Antibody mutations against an Actinomycetes lipid A biosynthesis lauroyl acyltransferase

Target sequence: MRNLEFLWKDATSGGGGCPALYKTEGGYVVQGIKLDDETRAQLRQLADNEDGVFVPANVLDRLREMG

Starting Fv, numbered sequentially within VH and VL: VH: QVQLVQSGAEVKKPGASVKVSCKASGYTFTDFFMHWVRQAPGQGLEWMGYINPKYGYTEYNQKFKDRVTMTRDTSTSTVYMELSSLRSEDTAVYYCARLSARPGAGAYWGQGTLVTVSS VL: DVVMTQSPLSLPVTLGQPASISCRSSQSLEFLPGVYLLHWFQQRPGQSPRRLIYKASNRDSGVPDRFSGSGSGTDFTLKISRVEAEDVGVYYCSQGLYLPDTFGGGTKVEIK

The two are predicted to dock like this:
Amino acid sequence: MRNLEFLWKDATSGGGGCPALYKTEGGYVVQGIKLDDETRAQLRQLADNEDGVFVPANVLDRLREMG
Amino acid sequence: QVQLVQSGAEVKKPGASVKVSCKASGYTFTDFFMHWVRQAPGQGLEWMGYINPKYGYTEYNQKFKDRVTMTRDTSTSTVYMELSSLRSEDTAVYYCARLSARPGAGAYWGQGTLVTVSS
Amino acid sequence: DVVMTQSPLSLPVTLGQPASISCRSSQSLEFLPGVYLLHWFQQRPGQSPRRLIYKASNRDSGVPDRFSGSGSGTDFTLKISRVEAEDVGVYYCSQGLYLPDTFGGGTKVEIK
């Protein structure tokens, strides 16, 4: 089990189920919108235990401002 | 070399709106967020929000959420902050600022724009 | 909102003597191990603010080395090793980890 510390979420979300970024020991957890099949098919070398999500740019771009 | 040049002082009546501009030069405009921070006379600094000029995404301090709008024009490297339904307590100097914490990026502030709200 | 509490409110100092300003946050500002999103600004009379220190301890370019920042977690300090006349002004800490960004109430440094 990973213990999550909430950092921030997509500013345009008004309710639950918002894309968000969490800190955890050793890394991050990204809460995002599931991909449709066409977009998911474009992922490179997706392993059986992997998947992708969409997040609006402001969920991740704020990390760049923190350096 | 980085410069943030703001529009001039404004005098407004309660209930009006004000739109302050901030023209950036000396760097790639879309690479850094732009913040807006205000300071009432004799008071401290108050964060209003930021805009990511690459995509136009904004975050506002909830105190201002229904009254503030931040936009940008990438062709002129200019950000705008509009505050509506002005009240006397909105009298302040309004600053734009590039406040990246990336090593070597530096921090830069505009010269400030005094907005006076009086009846 | 993260509350940033500065002390003292007013700091009269003698030229050439050290000065120390405290900043405390209502929650930890640790972003990554050893990395704190706590910044220090100086505002000289009649001027725009100027950032002195970013991420607790890193001086911005052009900031004299008599300014240093330290601290961790919720407790941070700005030190001026030898106060000069141009150091008069108001100093603010800020945090940039949690939205909304917040500033301390300021510490006015004066020459006595």
């Amino acid at each position: 089990m990973r213990n999550l510390e909430f950092l921030w979420k997509d500013a345009t979300s008004g309710g639950g189920g918002c894309p968000a970024l969490y800190k955890t020991e050793g890394g991050y957890v990204v809460q995002g919108i599931k991909l449709d099949d066409e977009t998911r098919a474009q992922l490179r070398q997706l392993a059986d235990n992997e998947d992708g999500v969409f997040v609006p740019a402001n969920v991740l771009d704020r990390l760049r401002e923190m350096g | 070399q980085v410069q943030l040049v703001q529009s001039g002082a404004e005098v407004k009546k309660p209930g009006a709106s004000v739109k302050v501009s901030c023209k950036a030069s000396g760097y790639t405009f879309t690479d850094f967020f732009m913040h807006w921070v205000r300071q009432a006379p004799g008071q401290g600094l108050e964060w209003m929000g930021y805009i990511n000029p690459k995509y136009g995404y904004t975050e506002y301090n909830q105190k201002f959420k229904d009254r503030v709008t931040m936009t940008r024009d990438t062709s002129t490297s200019t950000v705008y902050m509009e505050l509506s339904s002005l009240r006397s307590e909105d009298t302040a100097v309004y600053y734009c600022a590039r406040l990246s914490a990336r090593p070597g990026a530096g921090a830069y502030w505009g010269q400030g724009t005094l907005v006076t709200v009086s009846s | 909102d993260v509350v940033m509490t500065q002390s003292p409110l007013s700091l009269p100092v003698t030229l050439g003597q050290p000065a120390s300003i405290s900043c405390r946050s209502s929650q930890s500002l640790e972003f990554l191990p050893g990395v704190y999103l706590l910044h220090w600004f100086q505002q000289r009379p009649g001027q725009s603010p100027r950032r002195l220190i970013y991420k607790a301890s890193n001086r911005d370019s052009g900031v004299p080395d008599r300014f240093s920042g330290s601290g961790s977690g919720t407790d941070f300090t700005l030190k001026i090793s030898r106060v000069e006349a141009e150091d008069v002004g108001v100093y603010y800490c800020s945090q940039g980890l949690y939205l909304p960004d917040t500033f301390g109430g300021g510490t006015k440094v004066e020459i006595k």

The structures and binding effects here are a prediction model's presumably reasonable guesses, and none was measured.

1. The starting design was the first template for mutation. This candidate combined VH p.Asn52Leu, VL p.Leu32Phe and VL p.Gly96Asp. VH Asn52 had hydrogen-bonded to target Asp61, VL Leu32 had rested against target Tyr28, and the VL Gly96 backbone had bonded to target Arg62. Predicted affinity decreased sharply, and the template stayed. The complex could not be modelled reliably, leaving the cause uncertain, although leucine cannot replace asparagine's side-chain hydrogen bond.

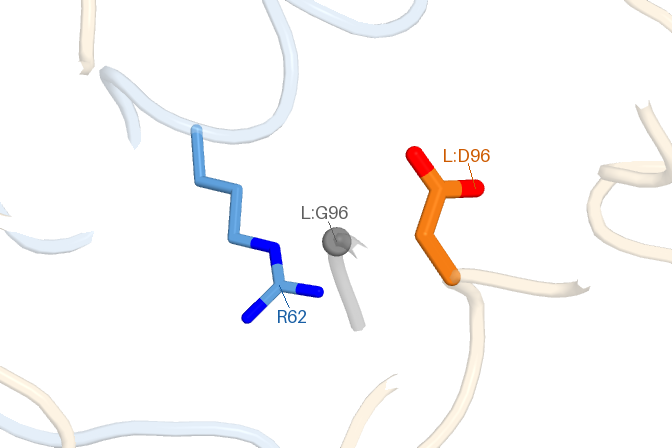
VL p.Gly96Asp near target Arg62, with the old side chain gray, the new one orange and target residues blue. Dashes in these pictures mark polar contacts in a single prediction; the text goes by what most predictions agree on, which may be fewer bonds.

2. VH p.Glu59Asp shortened an acid lying against target Ala11, while VL p.Tyr98His replaced a hydrogen-bond partner of target Glu5. The candidate was predicted to bind better and became the template. VH Asp59 still met Ala11, and VL His98 only grazed target Arg62. Elsewhere, VH Asn52 gained a bond to target Asn58, and VL Phe31 traded target Tyr28 for Leu7 and Trp8. The benefit may have come from this resettling.

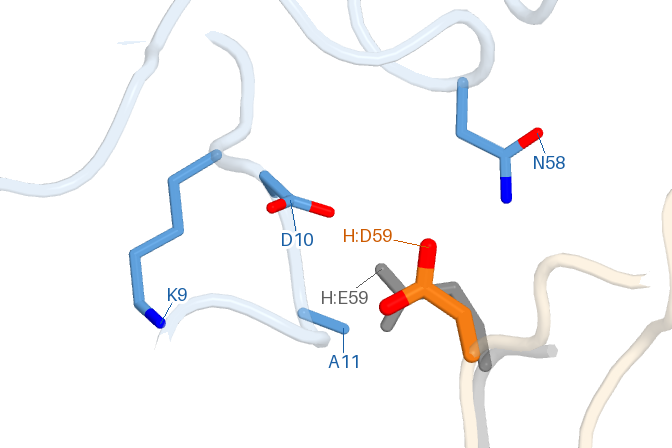
VH p.Glu59Asp with target Lys9, Asp10, Ala11 and Asn58.

3. VH p.Tyr57Phe removed the hydroxyl from a ring covering target Pro56, Ala57 and Asn58. VL p.Leu32Arg replaced a residue that skimmed target Lys23 and Tyr28. Predicted affinity was essentially unchanged, so neither was kept. VH Phe57 lost Pro56, while VL Arg32 hydrogen-bonded to the backbone of the target's terminal Gly67. A small loss and gain may have cancelled.

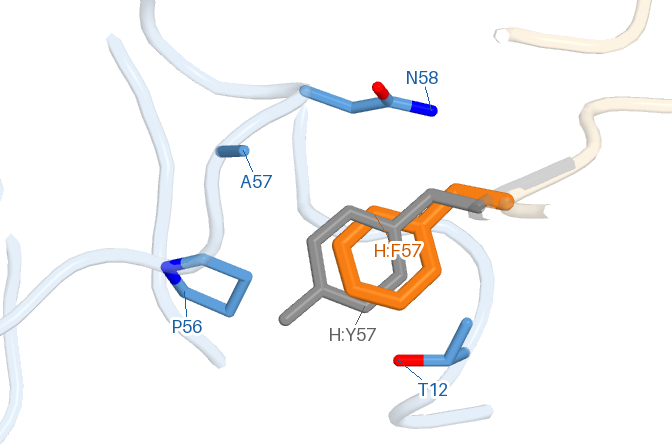
VH p.Tyr57Phe with target Thr12, Pro56, Ala57 and Asn58.

4. VH p.Pro103Ile came with VL p.Phe31Tyr. The proline had brushed target Gly67; the phenylalanine had contacted target Leu7, Trp8, Leu63 and Met66, its backbone bonding to Lys23. The candidate scored below the template. VH Ile103 made no lasting contact, and VL Tyr31 lost Leu7. A hydroxyl may suit this hydrophobic patch poorly, or removing proline may have loosened CDR-H3.

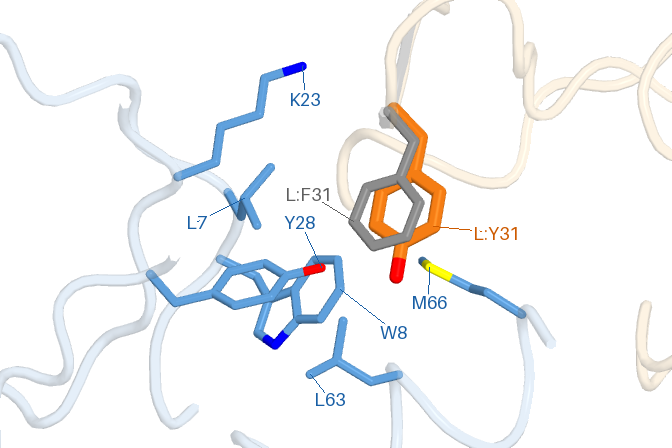
VL p.Phe31Tyr with target Leu7, Trp8, Lys23, Tyr28, Leu63 and Met66.

5. VH p.Tyr57Phe, at the ring over target Pro56 to Asn58, was now paired with VL p.Leu97Asp, where the backbone had bonded to target Arg62. This candidate was expected to be a weaker binder and was dropped. VH Phe57 again lost Pro56, and VL Asp97 lost the Arg62 bond without forming a salt bridge. Since VH Phe57 had been tolerated in candidate 3, the aspartate was the likelier cause.

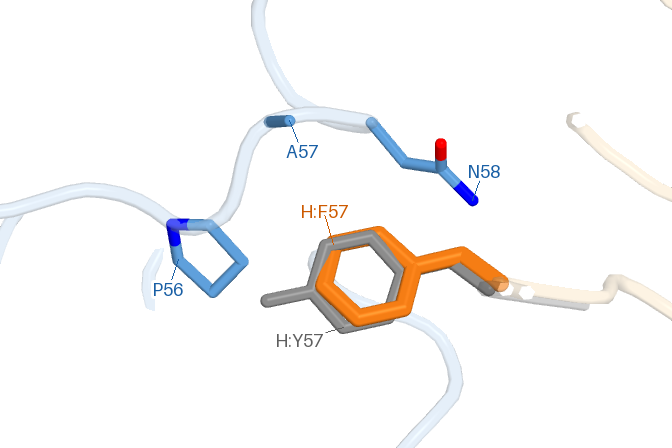
VH p.Tyr57Phe beside target Pro56, Ala57 and Asn58.

6. VL p.Leu37Met altered a contact with target Met66, and VL p.Asp101Glu lengthened the acid in a salt bridge with target Arg62. Predicted affinity increased, making this the template. Both residues kept their partners, so the contacts offered no clear explanation. Longer, more flexible side chains may have reached those partners with less strain.

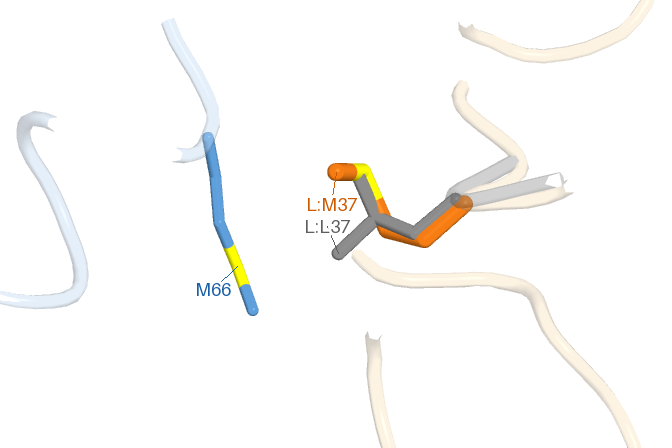
VL p.Leu37Met with target Met66.

7. VH p.Thr58Pro changed a residue lightly touching target Ala11, Thr12 and Asn58. VH p.Ala101Ser changed one that lay against target Met66 and bonded, backbone to backbone, with Glu65. The candidate scored level with the template and was not adopted. VH Pro58 remained peripheral. VH Ser101 added bonds to the Glu65 and Met66 backbones but gave up the Met66 packing, perhaps an even exchange.

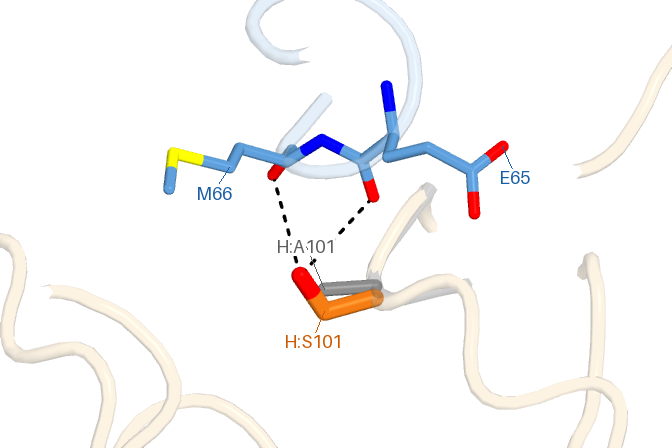
VH p.Ala101Ser with target Glu65 and Met66.

8. VH p.Tyr57Lys removed the ring over target Pro56 to Asn58, while VL p.Gly96Arg and VL p.Leu97Phe altered two residues whose backbones held target Arg62. The candidate was predicted to bind more weakly than the template. VH Lys57 formed a salt bridge with target Asp10 and bonds to Thr12 and Asn58, and VL Phe97 reached target Leu7 and Trp8. However, VL Arg96 lost its Arg62 bond. That loss, with one positive charge near another, may have outweighed the additions.

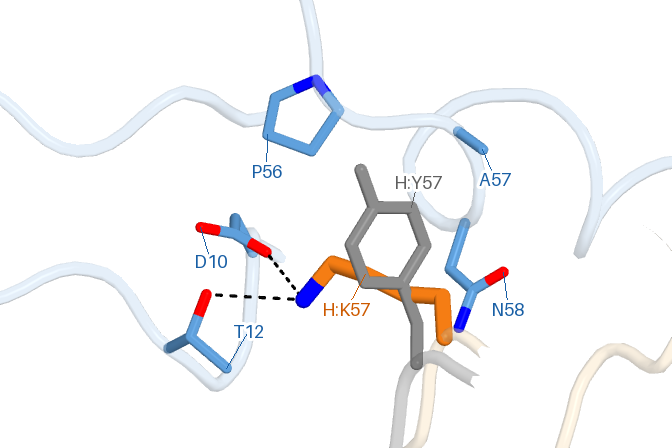
VH p.Tyr57Lys with target Asp10, Thr12, Pro56, Ala57 and Asn58.

9. VH p.Asp59Glu and VL p.Met37Leu restored the starting residues at contacts with target Ala11 and Met66, respectively. Predicted affinity decreased, so the template stood. VH Glu59 only grazed target Lys9 and Ala11, whereas VL Leu37 still met Met66. At least one of the earlier mutations had probably helped, but the pairing could not show which.

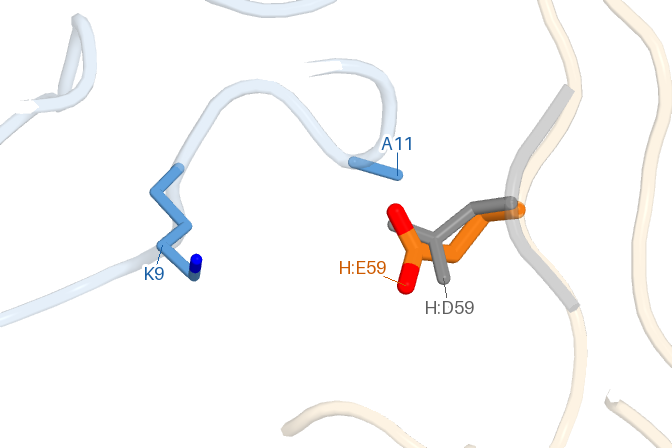
VH p.Asp59Glu with target Lys9 and Ala11.

10. VH p.Arg102Leu replaced a residue that formed a salt bridge with target Glu65, bonded to the Arg64 backbone and lay against Arg64 and Gly67. VL p.Leu32Met changed the light contact with target Lys23 and Tyr28. The pair was predicted to bind worse and was discarded. VH Leu102 retained only Gly67, and VL Met32 added nothing. The arginine's polar bonds were probably worth more than any repulsion from Arg64.

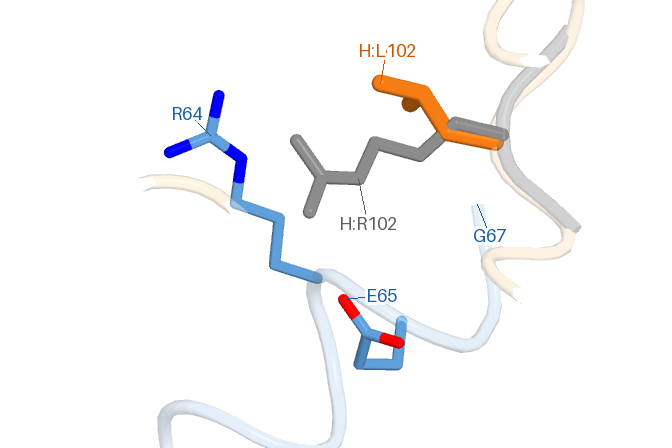
VH p.Arg102Leu with target Arg64, Glu65 and Gly67.

11. VH p.Tyr50Glu, VH p.Tyr55Ser and VL p.Phe31Val removed three rings, which had rested on target Arg62, Ala57 and the hydrophobic patch around Leu63, respectively. The candidate scored below the template. VH Glu50 gained a salt bridge with Arg62, but VH Ser55 lost contact, and VL Val31 made only a backbone bond to target Tyr28. The new charge pair apparently could not repay the lost packing.

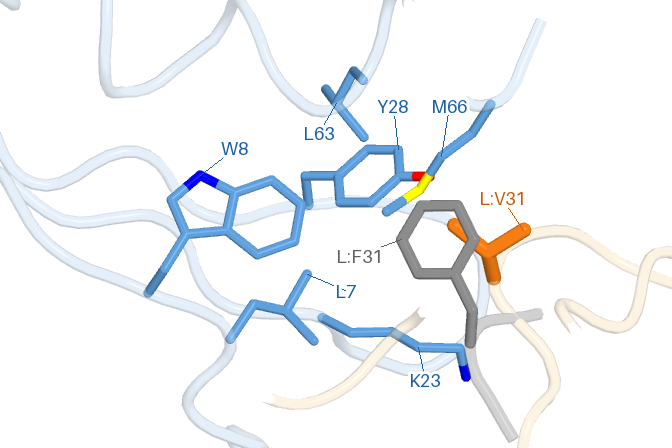
VL p.Phe31Val with target Leu7, Trp8, Lys23, Tyr28, Leu63 and Met66.

12. VL p.Phe31Met replaced the ring on that same patch, and VL p.Glu101Leu replaced the acid paired with target Arg62. A weaker binder was expected, and the template was retained. VL Met31 contacted target Leu7, Tyr28 and Met66 but lost Trp8 and Leu63. VL Leu101 scarcely reached Arg62, and the missing salt bridge plausibly contributed to the decline.

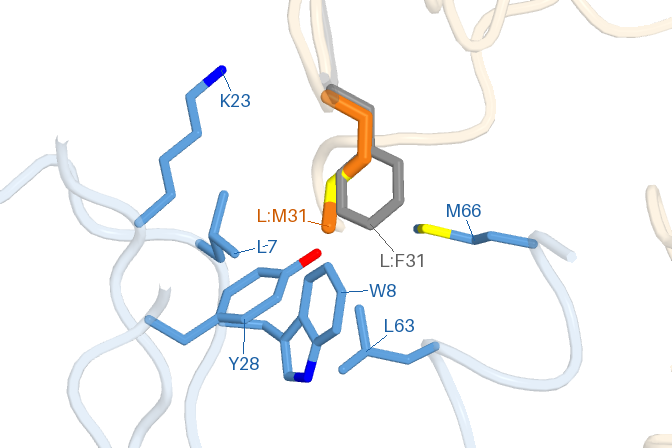
VL p.Phe31Met with target Leu7, Trp8, Lys23, Tyr28, Leu63 and Met66.

13. VH p.Tyr55Phe took the hydroxyl from a ring on target Ala57, and VL p.Leu97Val shortened a residue whose backbone bonded to target Arg62. Predicted affinity decreased, and neither was carried forward. Both interactions survived, so the contacts did not account for the result.

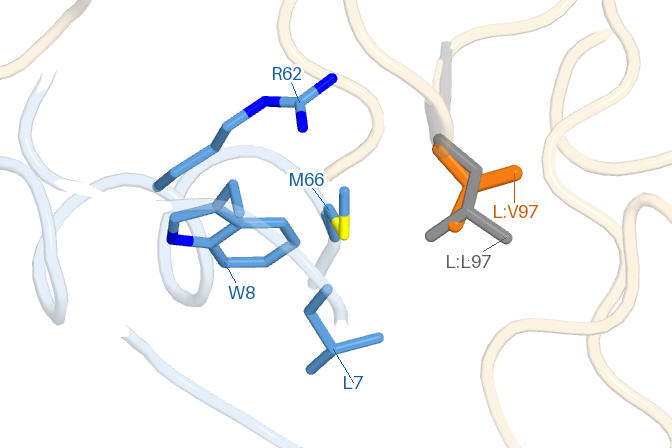
VL p.Leu97Val with target Leu7, Trp8, Arg62 and Met66.

14. VH p.Tyr50His shrank the ring against target Arg62, while VH p.Arg102Pro removed the side chain linking to target Arg64 and Glu65. This candidate was predicted to bind worse than the template. VH His50 made little contact, and VH Pro102 lay against target Glu65, Met66 and Gly67 without the arginine's bonds. As in candidate 10, nonpolar contact seemed a poor substitute, although the histidine may also have been costly.

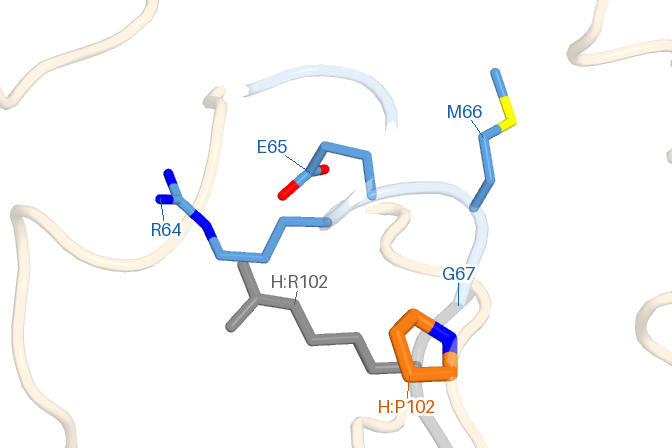
VH p.Arg102Pro with target Arg64, Glu65, Met66 and Gly67.

15. VH p.Thr58Pro was combined with VL p.Phe31Leu and VL p.Leu32Arg. The threonine had skimmed target Ala11, Thr12 and Asn58, the phenylalanine had filled the hydrophobic patch, and the leucine had brushed target Lys23 and Tyr28. The candidate was predicted to bind more tightly and became the template. VL Leu31 lost Leu7 and Trp8 but kept both Leu63 and Met66, unlike valine or methionine, and without tyrosine's polar hydroxyl. VL Arg32 bonded to the target Gly67 backbone, and VH Pro58 stayed peripheral. New bonds joined VH Tyr57 to target Asn58 and VH Ser100 to target Glu65. The proline and arginine had each appeared in neutral pairs, so the gain may have needed the leucine or the combination.

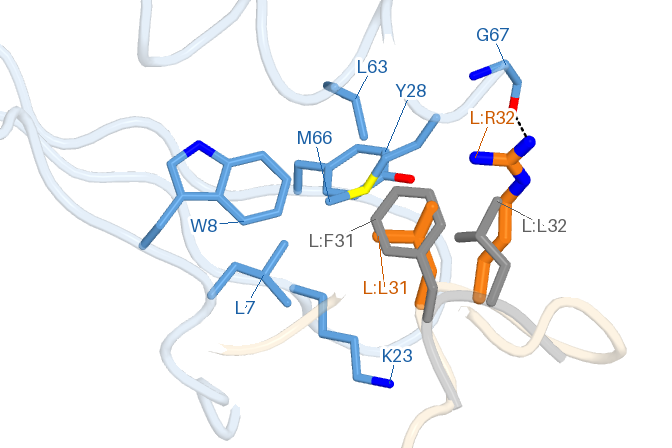
VL p.Phe31Leu and VL p.Leu32Arg with target Leu7, Trp8, Lys23, Tyr28, Leu63, Met66 and Gly67.

Candidate 15 was the best overall, predicted to bind far better than the start, with a moderately confident interface. It carried the mutations of candidates 2, 6 and 15.

Final sequence: VH: QVQLVQSGAEVKKPGASVKVSCKASGYTFTDFFMHWVRQAPGQGLEWMGYINPKYGYPDYNQKFKDRVTMTRDTSTSTVYMELSSLRSEDTAVYYCARLSARPGAGAYWGQGTLVTVSS VL: DVVMTQSPLSLPVTLGQPASISCRSSQSLELRPGVYMLHWFQQRPGQSPRRLIYKASNRDSGVPDRFSGSGSGTDFTLKISRVEAEDVGVYYCSQGLHLPETFGGGTKVEIK

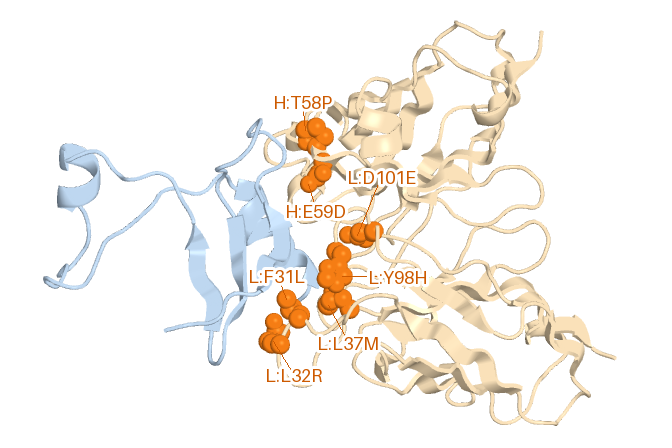
The final complex, with the target pale blue, the binder pale orange and side chains differing from the start as orange spheres.

The predictions favored a binder that gripped the target's C-terminal helix. Target Arg62 was best served by an acid at VL 101, preferably perhaps glutamate, a tyrosine at VH 50, and the backbones of VL Gly96 and Leu97. Target Arg64 and Glu65 suited arginine at VH 102, with VH Ala101 bonding to the Glu65 backbone. Target Leu63 and Met66 favored nonpolar partners, with leucine at VL 31 and methionine at VL 37. Along target Ala57, Asn58 and Asp61, the favored design kept tyrosines at VH 55 and 57 and a hydrogen-bonding asparagine at VH 52, with aspartate at VH 59 against target Ala11. VL Lys55 and Arg32 bonded to the backbone at the target's terminus.

Although mutations were never tested singly, the predictions argued against charged residues at VL 96 or 97, nonpolar replacements for VH Arg102 or VL Glu101, and giving up aromatic packing merely to gain a salt bridge.